Engineer: This site on a GAF domain-containing protein from a Planctomycetota bacterium poses two chemical problems. A strand and a helix expose greasy side chains, while the end of that helix and the following loop mix charges of both signs with open backbone. One nanobody has to suit both surfaces.

The target sequence is MILQANLPTYHAVEQFVLSTLCEAERLDTGSTPMFAMPLTRSGQVCGLLFEIQGPRRLRKQAVWTPEENRILFYDASGRRYLEARLSQGPGVSELRQRLGASTNAA

The starting nanobody is QVQLQESGGGLVQAGGSLRLSCAVSGIAISIANMYWYRQAPGKQRELVAIILKSGIQVYADSAKGRFTISRDNTKNTVYLQMDNLKPEDTAVYYCNAYRGSDRYWGQGTQVTVSS

Analyst: All the structures and binding outcomes here come from computation, and none from measurement. Numbering runs sequentially along each chain, with no antibody scheme. In the starting model, the binder's CDR2 loop and nearby framework cover the target's strand and its Phe16, while CDR1 and CDR3 gather around the target's Glu23.

Engineer: What happens with Leu52Trp in the binder's CDR2 and Tyr98Thr in its CDR3?

Analyst: Computed binding drops steeply. Leu52 rests on the target's Phe16, and Tyr98 lies against the target's Glu23 and Arg26 while hydrogen-bonding to the Leu27 backbone. The variant has no reliable placement, so its contacts are unknown. Tryptophan may be too bulky, or threonine too short. The starting design remains the running best.

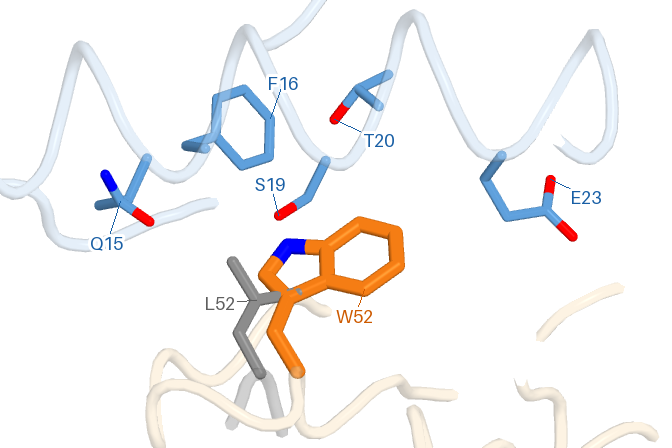
Leu52Trp is shown near the target's Phe16 and Ser19, with the old side chain gray, the new one orange and target residues blue. Here and below, any dashes link polar atoms that lie close in one sampled model; the discussion ignores those that don't recur across predictions.

Engineer: How about Tyr35Asn in CDR1, with Lys53Ile, Ile56Val and Val58Leu in CDR2?

Analyst: That variant is predicted to bind much worse, and it docks uncertainly. Tyr35 and Lys53 hydrogen-bond to the target's Glu23 and Thr29, respectively. Ile56 covers the target's Leu7 and Ala12, and Val58 fits against its Leu3, Ala5 and Phe16. Polar links and nonpolar fit change together, so the cause stays open.

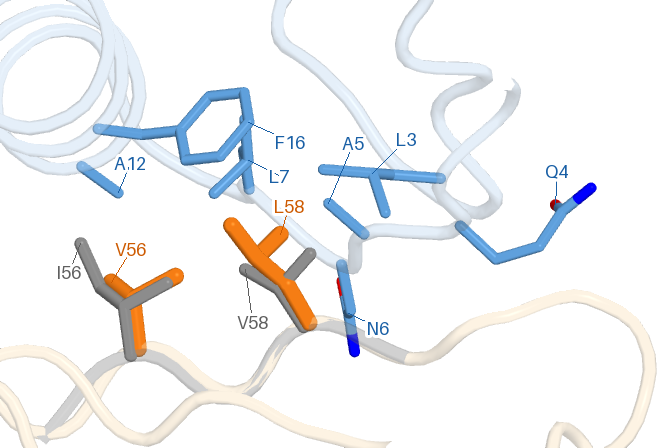
Val58Leu and Ile56Val appear near the target's Leu3, Ala5, Leu7, Ala12 and Phe16, with the variant laid onto the earlier design's pose.

Engineer: And Leu52Ile with Ser101Tyr in CDR3?

Analyst: Computed binding goes far down, again without a trustworthy pose. Isoleucine branches closer to the backbone than leucine, which could spoil the fit on the target's Phe16. Alternatively, a large ring may not fit where Ser101 just brushes the target's Arg26 and Asp28.

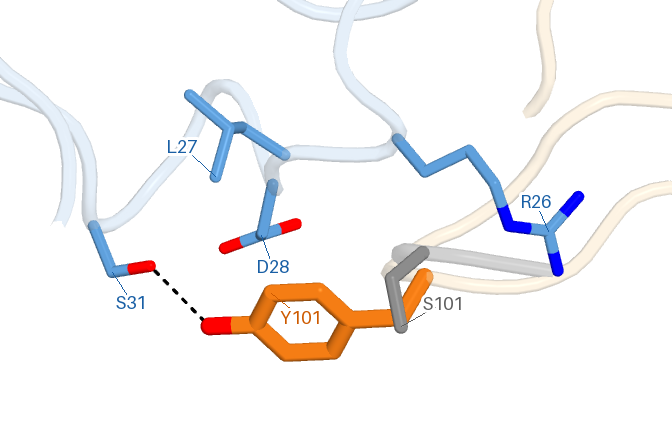
Ser101Tyr is shown beside the target's Arg26, Leu27 and Asp28.

Engineer: What about Tyr98Lys, Gly100Arg and Ser101Ile, all in CDR3?

Analyst: Computed binding goes up, and this becomes the running best. Where Tyr98 has one backbone partner, Lys98 hydrogen-bonds to the backbone of the target's Cys22, Glu23, Glu25 and Leu27. A helix end exposes carbonyl oxygens, which suit a positive amine. Positions 100 and 101 previously only graze the target's loop; now Arg100 forms a salt bridge with its Asp28, and Ile101 leans on its Arg26 and Leu27. The binder's Asn33 loses hydrogen bonds to the target's Ser19 and Glu23. The three substitutions share the credit.

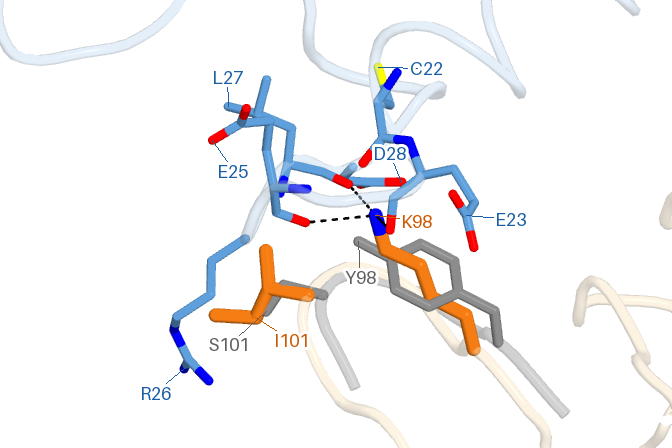
Tyr98Lys and Ser101Ile are shown against the target's Cys22, Glu23, Glu25, Arg26 and Leu27.

Engineer: On that background, what do Asn33Asp and Tyr35Arg in CDR1 do with Ser54Thr in CDR2?

Analyst: They are predicted to bind worse, so none is kept. Arg35 adds a salt bridge to tyrosine's packing on the target's Glu23, and Lys98 also pairs with that acid. However, Lys98 loses its bonds to the target's Cys22 and Glu25 backbone, and the binder's Arg103 comes close to the target's like-charged Arg26. Those shifts may outweigh the new bridges. Positions 33 and 54 still only skim the target's Ser19 and Gln15.

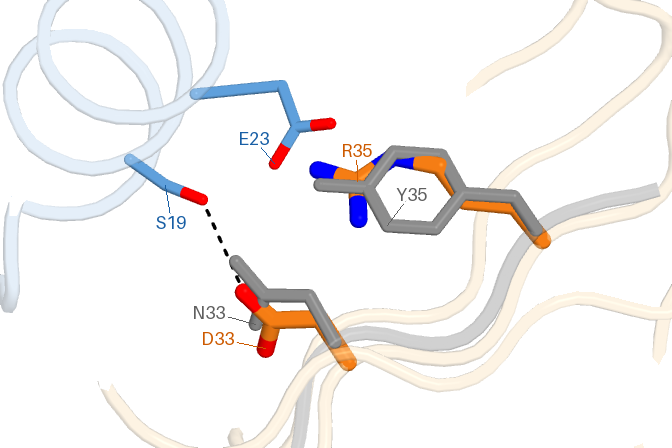
Tyr35Arg and Asn33Asp are shown near the target's Ser19 and Glu23.

Engineer: Next is Asn33Arg and Ile56Tyr, with Asp102Glu in CDR3.

Analyst: Predicted binding falls a long way, and no dependable complex emerges. Larger side chains replace the lightly touching Asn33 and the Ile56 that covers the target's Leu7 and Ala12, so crowding is plausible. Glutamate keeps the charge of Asp102, but its extra length could misplace the salt bridge to the target's Arg26.

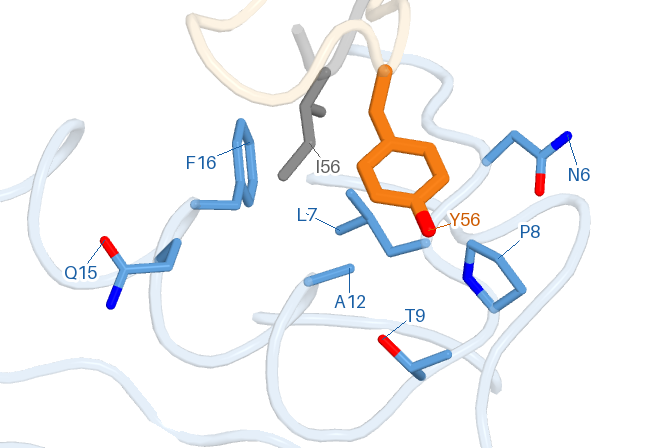
Ile56Tyr is shown near the target's Leu7, Ala12 and Phe16.

Engineer: What if Ile56Tyr comes with Leu52Tyr, Tyr59Trp and Asp102Gly?

Analyst: The predicted result is much worse binding, with no credible pose. Three larger rings enter CDR2, where Leu52 contacts the target's Phe16 and Ser19, and Tyr59 pairs backbone to backbone with its Gln4. Glycine also removes the charge facing the target's Arg26. Both variants with Tyr56 fare badly, but neither isolates it.

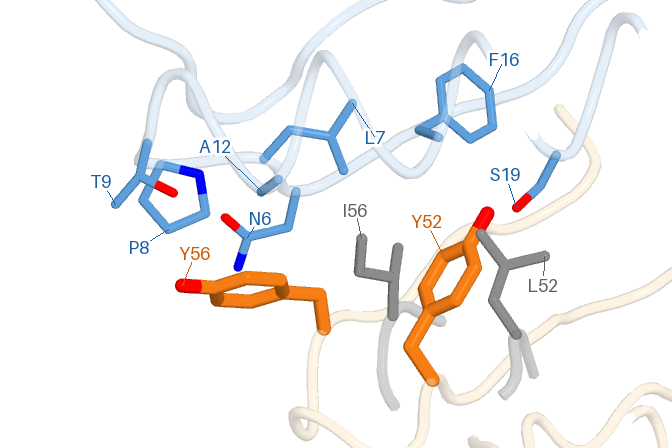
Ile56Tyr and Leu52Tyr are shown near the target's Leu7, Ala12, Phe16 and Ser19.

Engineer: How do Tyr59Phe, Lys98Ser and Arg103Asn fare?

Analyst: Computed binding goes down sharply, and the placement is uncertain. Phenylalanine can still make the backbone bond at 59, so I suspect CDR3. Serine lacks the reach and charge of Lys98 at the helix end. Asparagine cannot reproduce the salt bridge of Arg103, which also packs against the target's Glu23 and bonds to its backbone.

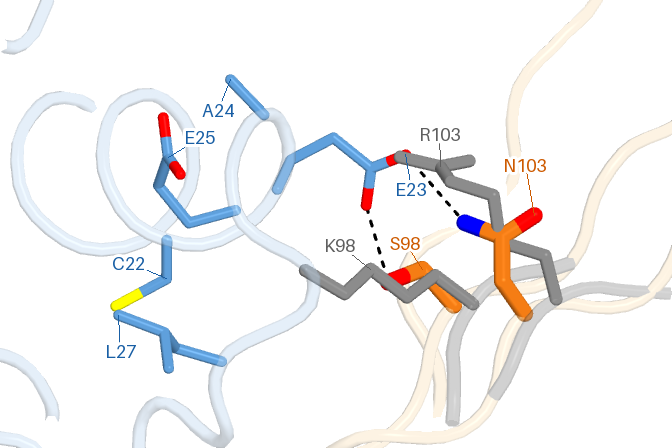
Lys98Ser and Arg103Asn are shown around the target's Cys22, Glu23, Glu25 and Leu27.

Engineer: And Ser54Val, Arg100Lys and Ile101Ala?

Analyst: This one is expected to bind far worse. Lys100 still touches the target's Asp28 but lacks arginine's salt bridge, perhaps because one amine offers fewer bonding geometries than a guanidinium group. Ala101 keeps contact with the target's Arg26 and loses Leu27. Val54, like serine, hardly meets the target's Gln15, so the thinner CDR3 contact is the likelier cause.

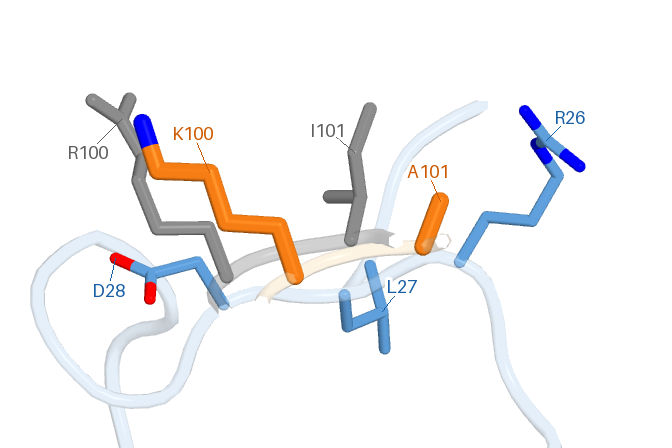
Ile101Ala and Arg100Lys are shown beside the target's Arg26, Leu27 and Asp28.

Engineer: What comes of Asn33Gly, Tyr59Leu and Ile101Leu?

Analyst: A large fall in computed binding, with no settled pose. Leucine might fit the target's Arg26 and Leu27 less well than Ile101 does, glycine might loosen CDR1, and losing the ring at 59 might disturb the strand facing the target's Gln4. The contacts cannot decide among these.

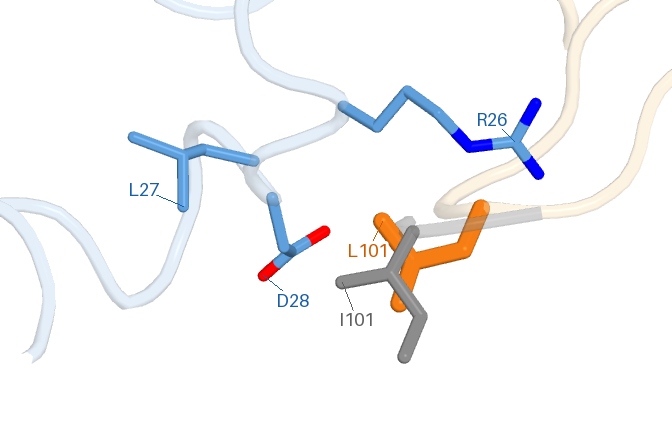
Ile101Leu is shown next to the target's Arg26, Leu27 and Asp28.

Engineer: Consider Tyr35Met, Lys53Leu and Asp102Pro.

Analyst: Binding is predicted to be far worse, and the model cannot place the nanobody with confidence. Methionine replaces a ring lying on the target's Glu23. Leucine cannot make the side-chain hydrogen bond of Lys53 to the target's Thr29, and proline removes the acid facing its Arg26 while constraining CDR3. Any of these could contribute.

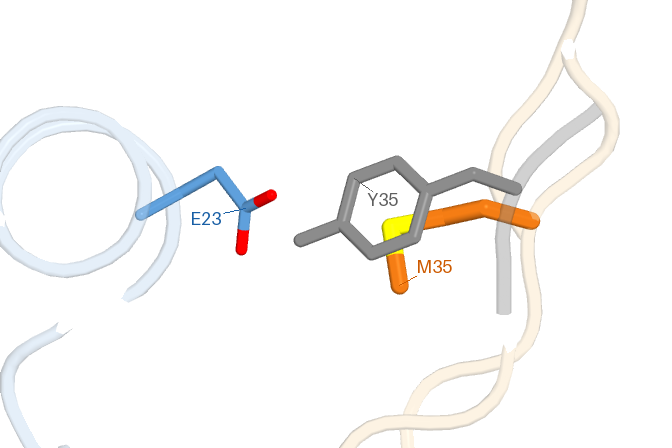
Tyr35Met is shown beside the target's Glu23.

Engineer: What about Asn33Ser with Asp102Phe?

Analyst: Computed binding goes down heavily. Neither new residue holds a lasting target contact. That means little change at 33, but at 102 the salt bridge to the target's Arg26 disappears. The binder's Leu47, Lys53 and Lys98 also lose contacts with the target's Met1, Thr29 and Glu25 backbone, respectively. Asp102 may help hold the wider interface in register.

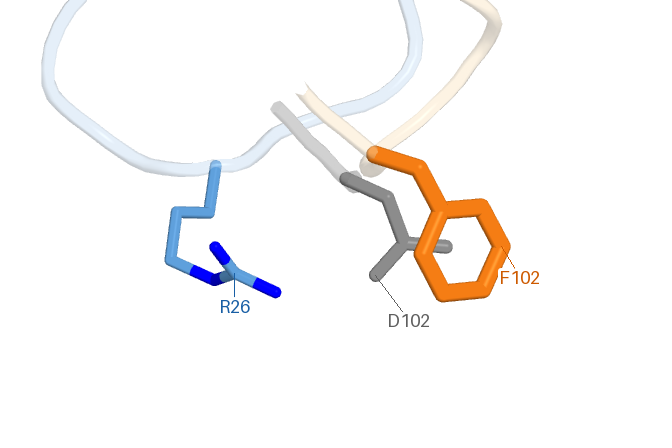
Asp102Phe is shown next to the target's Arg26.

Engineer: And Leu52Thr with Tyr59Arg?

Analyst: That pair is predicted to bind much worse. Arg59 keeps the backbone bond to the target's Gln4, but the smaller, more polar Thr52 no longer covers the target's Phe16 and Ser19. The binder's Asn33 regains a hydrogen bond to Ser19. Lost packing at 52 is the likelier explanation, although the tyrosine ring could matter too.

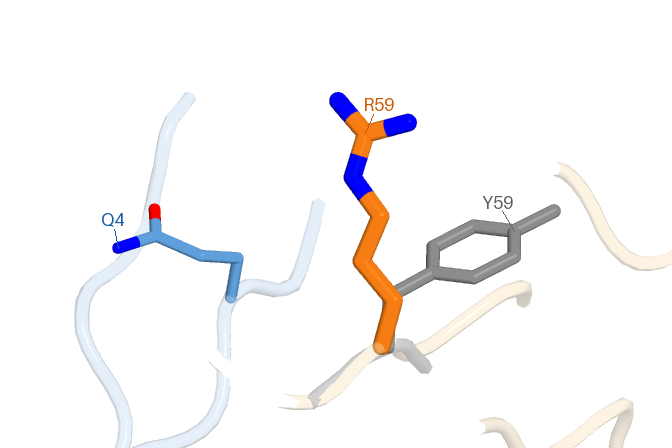
Tyr59Arg is shown alongside the target's Gln4.

Engineer: What do Arg99Leu and Arg103Lys do in CDR3?

Analyst: They send computed binding up, giving a new running best. Lys103 does what arginine does at the target's Glu23: it packs, forms a salt bridge and hydrogen-bonds to the backbone. Position 99 has no persistent target contact before or after, so the contacts leave the gain unexplained.

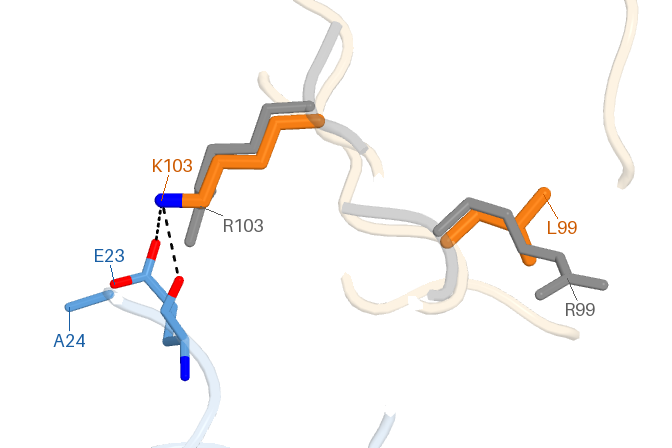
Arg103Lys and Arg99Leu are shown with the target's Glu23 and Ala24.

Engineer: From there, what about Ala28Leu, Asn33Asp and Tyr35Arg in CDR1, with Gln57Ile in CDR2?

Analyst: The variant is predicted to bind better and takes over as the running best. Arg35 lies against the target's Glu23 as tyrosine does, without a salt bridge, and Lys98 gains packing there. Asp33 only grazes the target's Ser19, where Asn33 has a hydrogen bond in the preceding design. Position 28 stays clear of the target, and Ile57 brushes only its Asn6, where glutamine also brushes Gln4 and Ala5. These contacts explain little. Asn33Asp and Tyr35Arg also occur in an earlier variant that fares worse, so the accompanying substitutions or the changed CDR3 seem to matter.

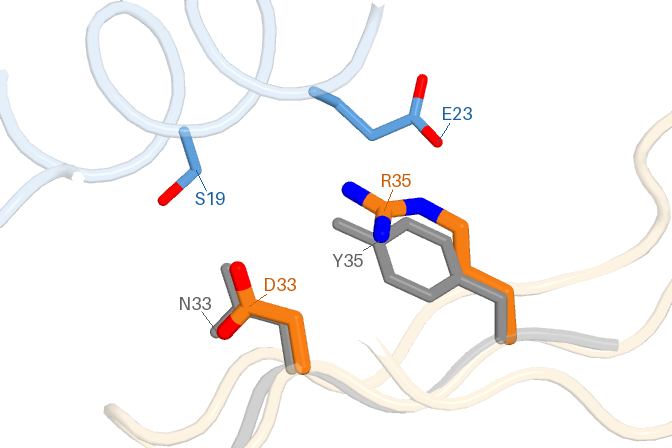
Tyr35Arg and Asn33Asp are shown near the target's Ser19 and Glu23.

Engineer: What happens with Arg35Tyr and Lys98Leu?

Analyst: Down goes computed binding, by a wide margin. Leu98 still packs on the target's Glu23, but has no amine for the backbone of its Cys22, Glu25 and Leu27. Tyr35 scarcely reaches Glu23. The binder's Lys103 loses its packing and backbone bond there and sits near the target's positive Arg26. Since earlier running bests carry Tyr35, losing Lys98 is probably the greater harm.

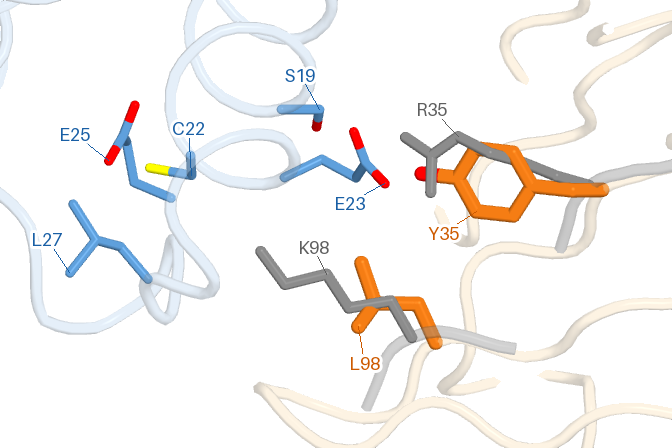
Lys98Leu and Arg35Tyr are shown around the target's Cys22, Glu23, Glu25 and Leu27.

Engineer: And Arg35Lys, Leu52Ile, Tyr59Phe and Lys103Ser?

Analyst: The prediction is far worse binding. Lys35 gains a salt bridge to the target's Glu23, but Ser103 gives up every contact with that residue, and Lys98 stops packing on it. Ile52 keeps the target's Phe16 but loses Ser19, to which the binder's Asp33 now hydrogen-bonds. Phe59 preserves the backbone bond to the target's Gln4. A bridge from 35 apparently cannot make up for the combined losses.

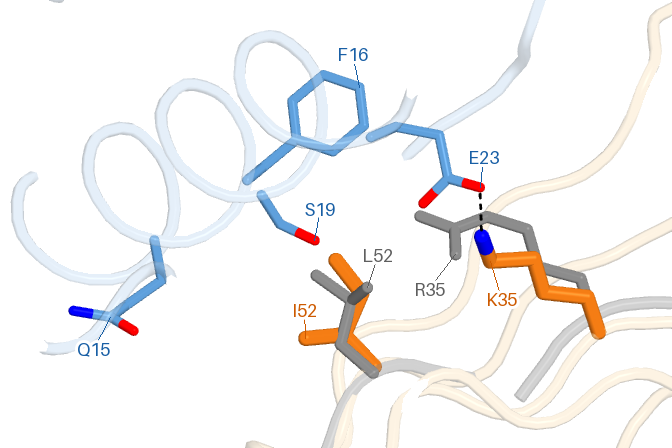
Leu52Ile and Arg35Lys are shown near the target's Phe16, Ser19 and Glu23.

Engineer: Which design is best overall?

Analyst: The one carrying Ala28Leu, Asn33Asp, Tyr35Arg, Gln57Ile, Tyr98Lys, Arg99Leu, Gly100Arg, Ser101Ile and Arg103Lys. It is predicted to bind far better than the start, with a confidently modelled interface.

Its sequence is QVQLQESGGGLVQAGGSLRLSCAVSGILISIADMRWYRQAPGKQRELVAIILKSGIIVYADSAKGRFTISRDNTKNTVYLQMDNLKPEDTAVYYCNAKLRIDKYWGQGTQVTVSS

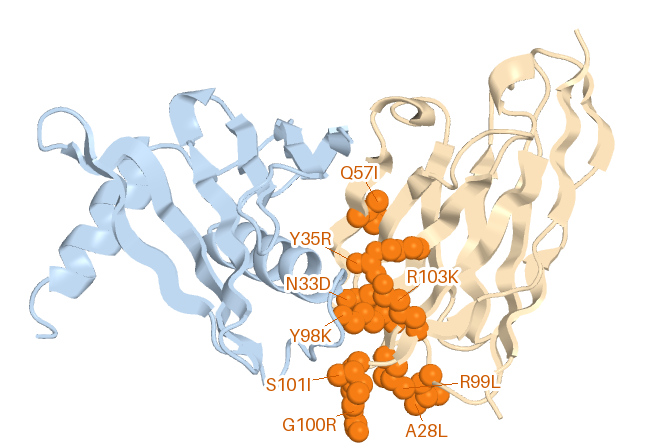
The whole final complex is shown with the target pale blue, the binder pale orange and side chains that differ from the start as orange spheres.

Engineer: So what does this target want from a binder?

Analyst: The predictions favor compact aliphatic side chains on the greasy surface: the binder's Leu47, Leu52, Ile56 and Val58 against the target's Leu3, Ala5, Ala12 and Phe16. Nearby, the binder's backbone at 59 and 61 pairs with the target's Gln4 and Ile2, and its Lys53 bonds to the target's Thr29.

At the helix end, they favor lysine at binder position 98 for the exposed backbone and a long positive side chain at 103 for the target's Glu23, with arginine or tyrosine alongside at 35. Along the target's loop, they favor the binder's Arg100 against Asp28, Ile101 on Arg26 and Leu27, and Asp102 opposite Arg26, though the Arg100 salt bridge is absent from the final model.

They disfavor large rings at 52 and 56, losing the charges at 98, 102 or 103, and trading backbone hydrogen bonds for extra salt bridges to the target's Glu23. Because every variant combines substitutions, these preferences for single positions remain inferences.